Designing an antibody against a DUF3126 domain protein

The target is a DUF3126 domain-containing protein from Alphaproteobacteria, and the sequence used may be just one domain of it.

Target sequence: MTRSEIARVQEYLRITFANPRIVVKPPKKQGQPVEVYCADEFIGVLHRDEDEGEVSYDLHMSILDLDLPPDPSDARGL

Starting antibody variable domains: VH: EVQLVESGGGLVQPGGSLRLSCAASGYSFESFTTHWVRQAPGKGLEWVARVLIAIDSKSYNQKFKGRFTLSVDNSKNTAYLQMNSLRAEDTAVYYCARTVLDWWGQGTLVTVSS VL: DIQMTQSPSSLSASVGDRVTITCRSSQSLLRPLGLNSLHWYQQKPGKAPKLLIYTASNLQSGVPSRFSGSGSGTDFTLTISSLQPEDFATYFCSQLDVLSATFGQGTKVEIK

The two are predicted to dock like this:
């Protein structure tokens, strides 16, 4: 992703979520991922995709099962 | 502490020019958009212009038809609004604010009068 | 160009009253994830606007719970459930996109 794309995606995310604490960080070295933070916490990586000349940007966010509310069906498993 | 401070307002004759300053501190000035919004005495808020500072991407309210221009000095964390060909109806308090309009400066008064 | 229309332009109310202000946009303000790009501001005389509610219904930090927002698409409402002396002010709705912002004309809330 270019420096311009990073700035423009950051502005879009801040406006869409009304959250000025969202930061899209450029990679430290070429080839490293473009990372997204909110309130100084890592929330995901950006990937630029291009299909049939149409450009899009994917935000990939890992959600750990440990962070989810407990599943009541697990408390009943015998 | 986030802070925005406008300056450069004052009394000017019709047809004159004035440059307003918006000095920012307490946040990453370059990574934000800076907006200018004005308010005529006893009137509502009117959006003037904005600059996405990192890439110098600018948008203007077409009502002002090129009379107003934005510039930025990153070394001073300052955005500027150059106002030319001023008219009496440009009399207003001029505010600066950042994305997402969550922080505003105190405003600077511009009076256009003979 | 998005136009924002508030109603009423002004109102008189007493402390303890329930106050309702409406805002109508010329275009839908609904964005991805079901969020509306509609915000409410309070402005006291001689002061800059202060953000009260963002994305139609979310209360800004430090804003009293007597303020609430509702609506989606083009029609939005700000409600003050029990008016307090410090709430006499002018209220604005706004929209913000990546290019520009637009404000309603304002609603002045005065002491009866």
């Amino acid at each position: 992703m270019t420096r311009s794309e990073i700035a423009r995606v950051q502005e879009y995310l801040r406006i869409t979520f009304a959250n000025p604490r969202i930061v899209v960080k450029p990679p430290k070295k070429q080839g490293q991922p473009v990372e997204v933070y909110c309130a100084d916490e890592f929330i995901g990586v950006l990937h630029r995709d291009e299909d049939e000349g149409e450009v899009s940007y994917d935000l990939h966010m890992s959600i750990l099962d440990l962070d989810l509310p407990p599943d009541p069906s697990d408390a009943r498993g015998l | 502490e986030v802070q925005l401070v406008e300056s450069g307002g004052g009394l000017v004759q019709p047809g004159g020019s004035l440059r307003l300053s918006c000095a920012a501190s307490g946040y990453s000035f370059e990574s934000f958009t800076t907006h200018w919004v004005r308010q005529a005495p006893g009137k509502g808020l009117e959006w003037v212009a904005r600059v996405l500072i990192a890439i110098d991407s600018k948008s203007y309210n077409q009502k002002f038809k090129g009379r107003f221009t934005l510039s930025v000095d990153n070394s001073k964390n300052t955005a500027y609004l150059q106002m030319n060909s001023l008219r009496a109806e440009d009399t207003a308090v001029y505010y600066c604010a950042r994305t997402v309009l969550d922080w505003w400066g105190q405003g600077t008064l511009v009076t256009v009068s003979s | 160009d998005i136009q924002m229309t508030q109603s009423p332009s002004s109102l008189s109310a007493s402390v303890g009253d329930r106050v309702t202000i409406t805002c109508r946009s010329s275009q839908s303000l609904l964005r991805p994830l079901g969020l509306n790009s509609l915000h409410w501001y309070q402005q006291k005389p001689g002061k800059a606007p202060k953000l009260l509610i963002y994305t139609a219904s979310n209360l800004q930090s430090g804003v009293p719970s007597r303020f609430s927002g509702s609506g989606s698409g083009t029609d939005f409402t700000l409600t003050i459930s029990s008016l307090q002396p410090e709430d006499f002010a002018t209220y604005f709705c706004s929209q913000l996109d990546v290019l520009s912002a637009t404000f309603g004309q304002g609603t002045k809330v005065e002491i009866k």

The site comprises a helical stretch from R3 to F17, the loop from A18 to P20, and a strand from V23 to K25 followed by P26. Target residues carry no prefix, while antibody residues are marked H: (heavy) or L: (light) and numbered sequentially along each chain. All structures and outcomes here are computed rather than measured, so real binding may differ.

At the start, the heavy chain makes the polar contacts: H:E30 pairs with R3, the H:S31 backbone hydrogen-bonds to Q10 and R14, and H:T33 and H:T99 hydrogen-bond to E11. The light chain covers Y12, I15, F17 and A18. Each variant is made from, and compared with, the best design so far, called the baseline.

What does H:S28->D + H:S31->R + H:A54->E + L:D97->N do?

Result: predicted binding is improved, and this becomes the baseline. In CDR-H1, H:R31 keeps serine's backbone bonds, while its long side chain adds hydrogen bonds to Q10 and the V24 backbone and rests against P26. In CDR-H2, alanine only grazed R3, but H:E54 forms a salt bridge with it. Position H:28 stays clear of the target and L:97 still just brushes I15, so the new polar contacts are the likeliest cause, though no substitution is tested alone.

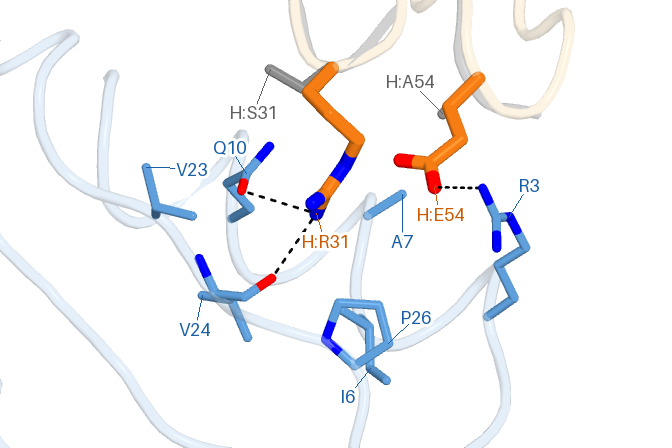
H:S31->R and H:A54->E near R3, Q10, V24 and P26, with old side chains gray, new ones orange and target residues blue. The close-ups each come from a single predicted structure, whose polar contacts are dashed; the discussion ignores those that don't recur across predictions.

How does L:L33->I + L:L35->T in CDR-L1 fare?

Result: the pair is predicted to be tolerated, with no clear gain, so the baseline stays. Both leucines lay against F17. Isoleucine keeps that contact and also meets T16, while threonine exchanges it for a hydrogen bond to the T16 backbone, perhaps an even trade.

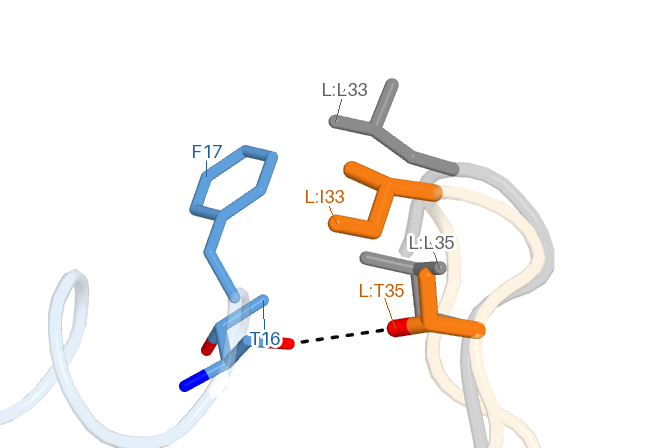
L:L33->I and L:L35->T beside T16 and F17.

What follows from H:F32->Y + L:L35->F + L:L96->F + L:N97->Q?

Result: this variant scores far below the baseline. H:Y32 still lies against R14 and P20 and adds a hydrogen bond to the P20 backbone, and the light-chain residues keep their partners. CDR-H3 shifts, however, with H:T99 losing its packing against E11 and H:V100 leaving R14. The larger side chains may crowd the interface, but contacts are gained as well as lost and do not explain so large a drop.

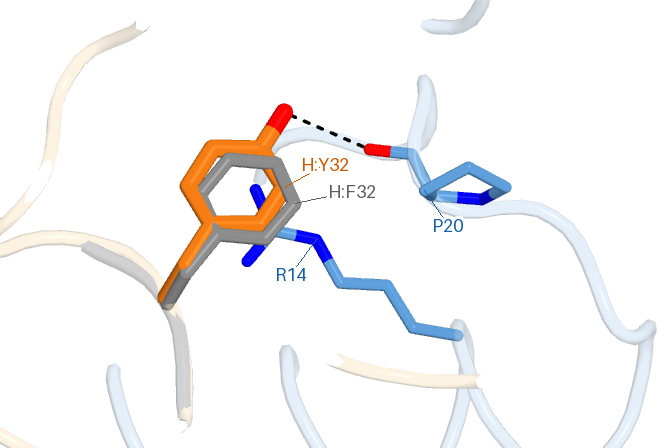
H:F32->Y with R14 and P20.

What about L:L35->M + L:N97->Y?

Result: predicted binding is reduced. Methionine meets F17 as leucine did, and tyrosine reaches I15 no better than asparagine. The extra size buys no new contact, and across the interface H:E54 loses its packing against R3. The cause is otherwise unclear.

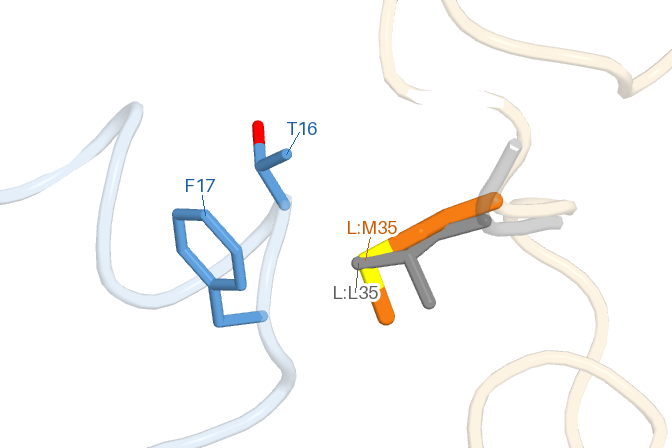
L:L35->M near T16 and F17.

What is the effect of H:I55->D + H:D102->N?

Result: the pair is predicted to be severely damaging, and the antibody can no longer be placed reliably. H:I55 lay against S4 and R8, and H:D102 against P20. Aspartate might seem a natural partner for R8, but it removes a nonpolar surface that probably suits arginine's long hydrocarbon stem. The charge lost at H:102 could also be responsible.

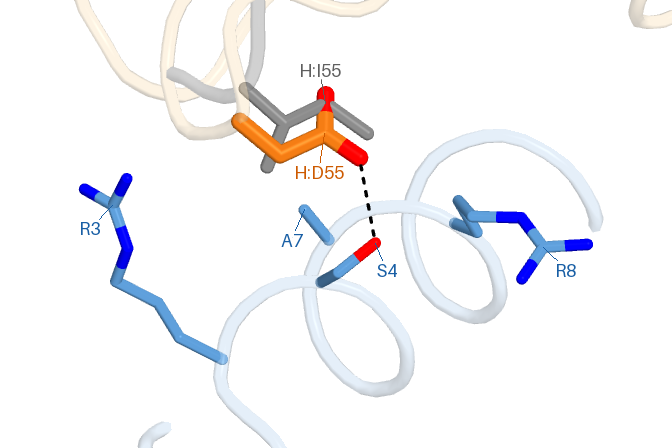
H:I55->D among R3, S4, A7 and R8.

Where does H:V100->P + L:Y54->K lead?

Result: it scores above the baseline and replaces it. In CDR-H3, valine touched R14, I15 and A18, whereas proline sits against A18 and P20 and may stiffen its own loop. The framework residue L:K54 keeps tyrosine's contact with A18 and adds a hydrogen bond to its backbone. Both substitutions thus engage the loop after the helix, and the H:E30 salt bridge to R3, which had lapsed, returns.

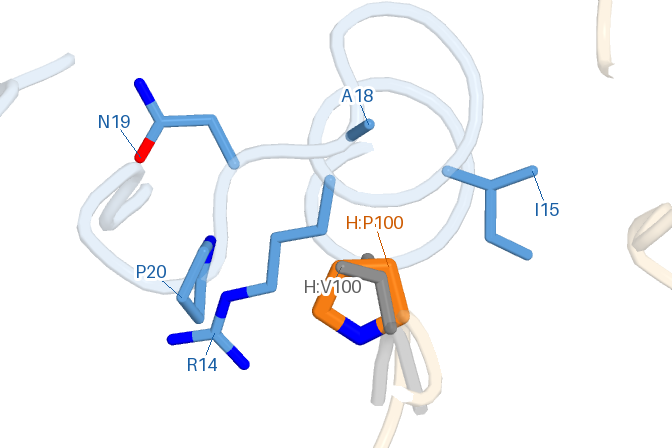
H:V100->P near R14, I15, A18 and P20.

Does H:S57->D + L:S100->G make a difference?

Result: the pair is predicted to be advantageous and is carried forward. Neither position, in CDR-H2 or CDR-L3, touches the target consistently before or after, though H:L52 gains contact with E11. An indirect effect on loop shape or overall charge is possible, but the contacts do not settle it.

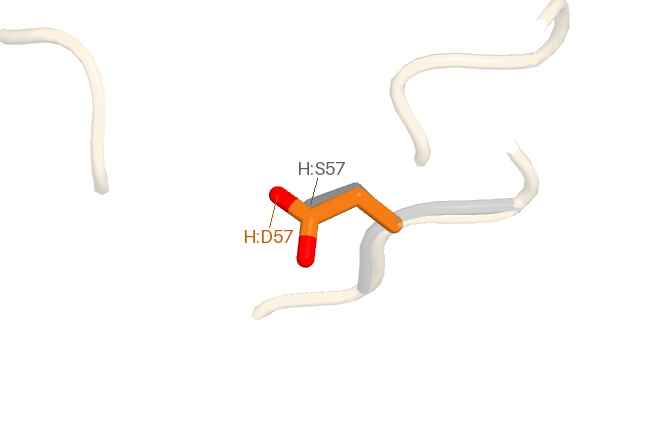
H:S57->D, with no target residue close enough to be drawn.

What happens with H:T33->W + L:V98->Y?

Result: predicted binding is sharply reduced, with no dependable arrangement of the complex. H:T33 both touched and hydrogen-bonded to E11, while L:V98 nestled against Y12 and I15. Both are small side chains close against the helix, where large rings may not fit, and tryptophan also removes the hydroxyl suited to glutamate.

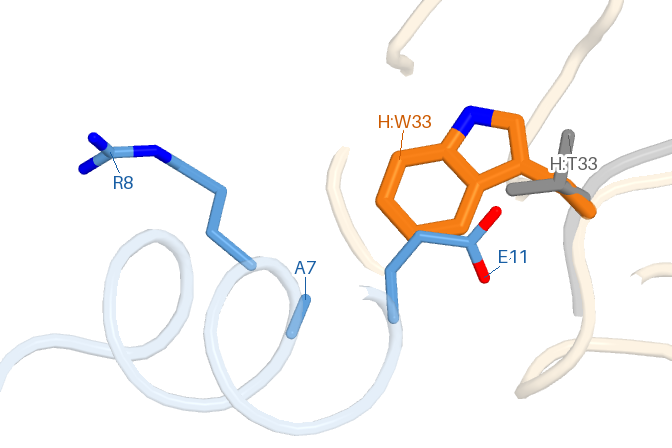
H:T33->W near A7, R8 and E11.

How does L:T55->G + L:V98->F compare?

Result: it scores below the baseline. Glycine gives up threonine's faint contact with T16, F17 and A18. Phenylalanine loses Y12 and only skims I15, so the bigger residue makes less contact than valine. With the previous variant, this suggests that L:98 suits a compact side chain, although both had a second substitution.

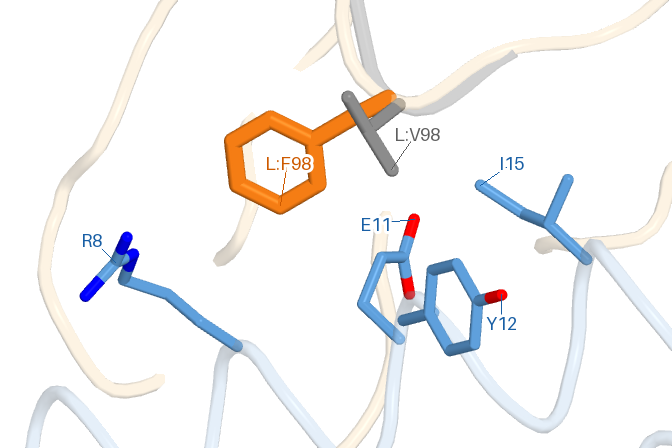
L:V98->F near R8, E11, Y12 and I15.

What comes of H:E54->D + H:P100->V + L:K54->Y + L:V98->P?

Result: the combination is predicted to be damaging. H:D54 keeps glutamate's bonds to R3 and its contact with A7. The restored H:V100 trades P20 for R14, the restored L:Y54 still touches A18, and L:P98 holds I15 but loses Y12. Undoing an earlier gain and uncovering Y12 are both plausible costs.

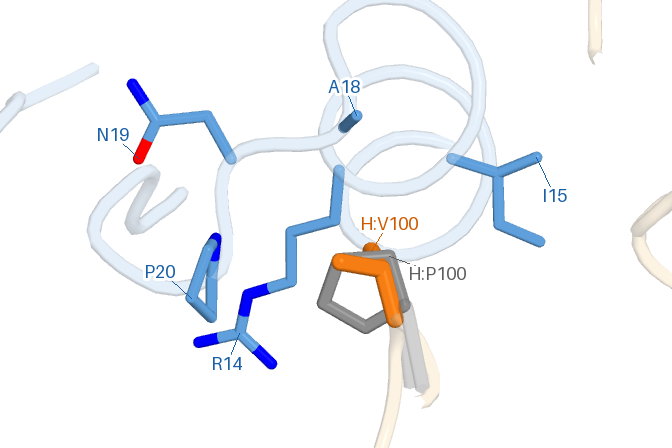
H:P100->V near R14, I15, A18 and P20.

What does H:E54->K + L:R31->I bring?

Result: predicted binding is greatly reduced, and the antibody's position becomes uncertain. Lysine puts a positive charge where glutamate paired with R3, so repulsion is a likely contributor. In CDR-L1, L:R31 lay against T16, and its replacement may matter too.

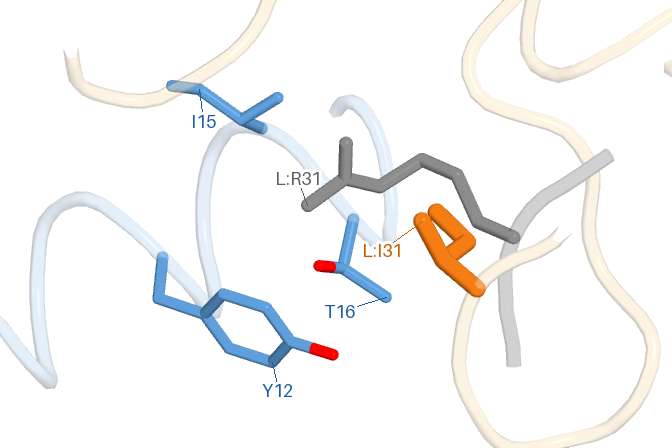
L:R31->I near Y12, I15 and T16.

How does CDR-H1 respond to H:R31->K + H:F32->I?

Result: the variant scores far below the baseline and yields no trustworthy complex. Lysine keeps the charge but lacks the branched guanidinium group with which arginine can bridge Q10 and the V24 backbone. Isoleucine stays hydrophobic but lacks the flat ring that lay against R14 and P20. Shape may therefore matter as much as chemical class.

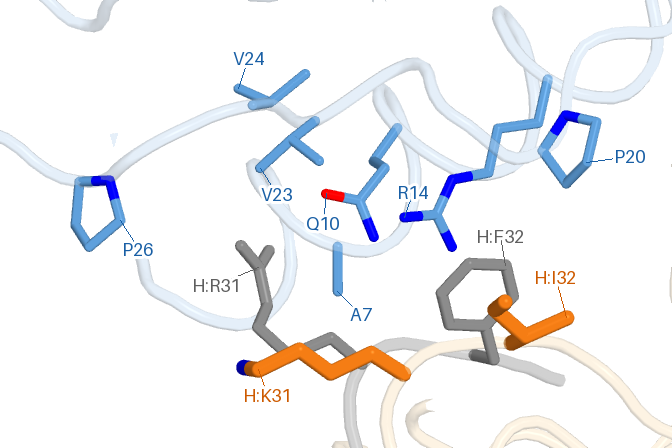
H:R31->K and H:F32->I near Q10, R14, P20 and V24.

And what of H:E30->D + H:R31->E + H:F32->Q + H:P100->V?

Result: this set is predicted to be strongly damaging. The shorter H:D30 no longer reaches R3, and H:E31 retains only its backbone bonds to Q10 and R14. H:Q32 hydrogen-bonds to the P20 backbone but loses the ring's packing. Although H:V100 touches R14, A18 and P20, H:T99 lets go of E11 entirely. These losses together probably account for the decline.

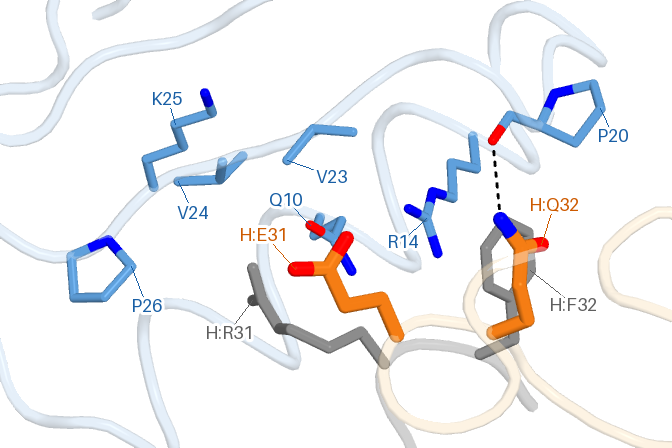
H:R31->E and H:F32->Q near Q10, R14, P20 and V24.

What is the outcome of H:T33->Y + H:L52->N + H:T99->N + L:R31->S?

Result: predicted binding is heavily reduced, and no convincing placement emerges. Both threonines that hydrogen-bonded to E11 are replaced, along with the leucine that covered R8 and E11 and the arginine beside T16. Disrupting the surroundings of E11 is a reasonable explanation, but no single substitution can be blamed.

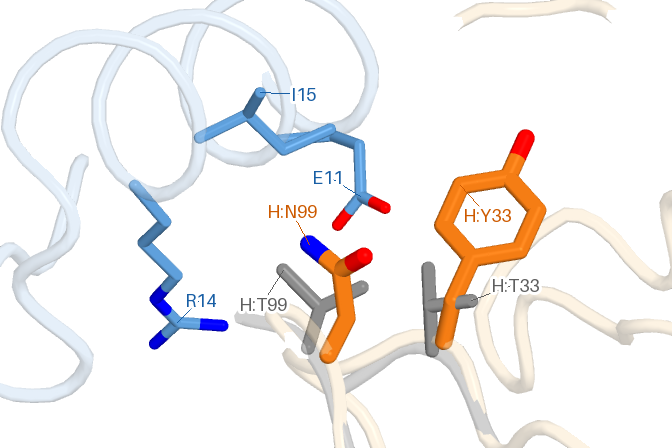
H:T99->N and H:T33->Y near E11, R14 and I15, overlaid on the baseline's pose.

How does H:F32->W + H:L52->H turn out?

Result: it scores far below the baseline, without a reliable docking position. Tryptophan may be too large for phenylalanine's place against R14 and P20, and histidine puts a polar ring where leucine lay along R8 and E11.

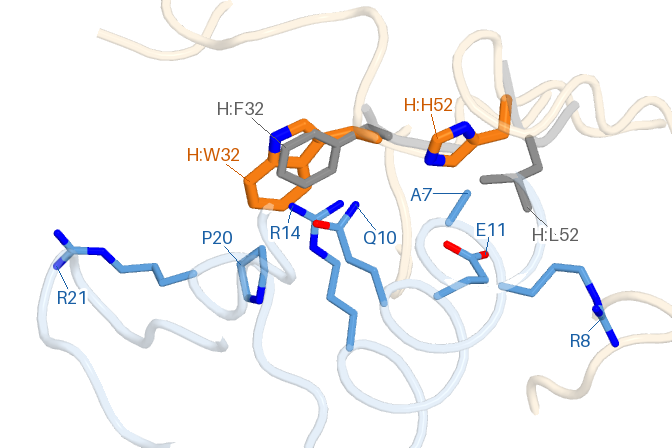
H:F32->W and H:L52->H near R8, E11, R14 and P20, overlaid on the baseline's pose.

The best design carries H:S28->D + H:S31->R + H:A54->E + H:S57->D + H:V100->P + L:Y54->K + L:D97->N + L:S100->G. It scores far above the start, and its predicted interface is moderately confident.

Final design: VH: EVQLVESGGGLVQPGGSLRLSCAASGYDFERFTTHWVRQAPGKGLEWVARVLIEIDDKSYNQKFKGRFTLSVDNSKNTAYLQMNSLRAEDTAVYYCARTPLDWWGQGTLVTVSS VL: DIQMTQSPSSLSASVGDRVTITCRSSQSLLRPLGLNSLHWYQQKPGKAPKLLIKTASNLQSGVPSRFSGSGSGTDFTLTISSLQPEDFATYFCSQLNVLGATFGQGTKVEIK

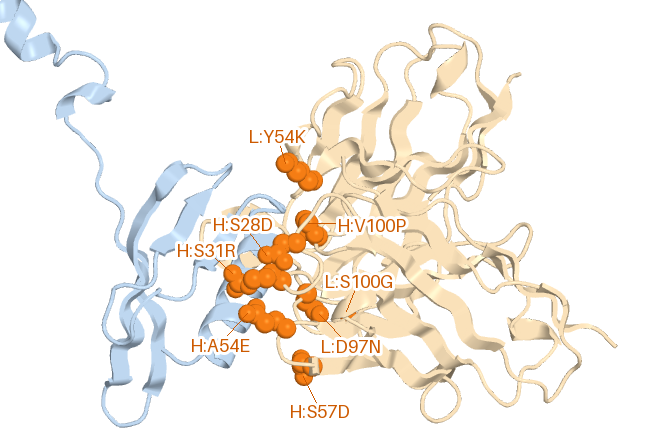
The whole final complex, with the target pale blue, the antibody pale orange and side chains that differ from the start as orange spheres.

For this target, the predictions favor acidic residues facing R3 (H:E30 and H:E54), an arginine reaching Q10 and the V24 backbone (H:R31), and small hydroxyl side chains at E11 (H:T33 and H:T99). They favor phenylalanine against R14 and P20 (H:F32), with proline and lysine at the A18 loop (H:P100 and L:K54). Aliphatic residues suit R8 (H:L52 and H:I55) and the patch of Y12, I15 and F17 (L:V98, L:L96, L:L33 and L:L35), with some latitude in CDR-L1.

The predictions disfavor a positive charge facing R3, large rings at H:33 or L:98, polar replacements along R8, and every replacement tried for H:F32. Since substitutions always came in groups, each of these preferences is an inference.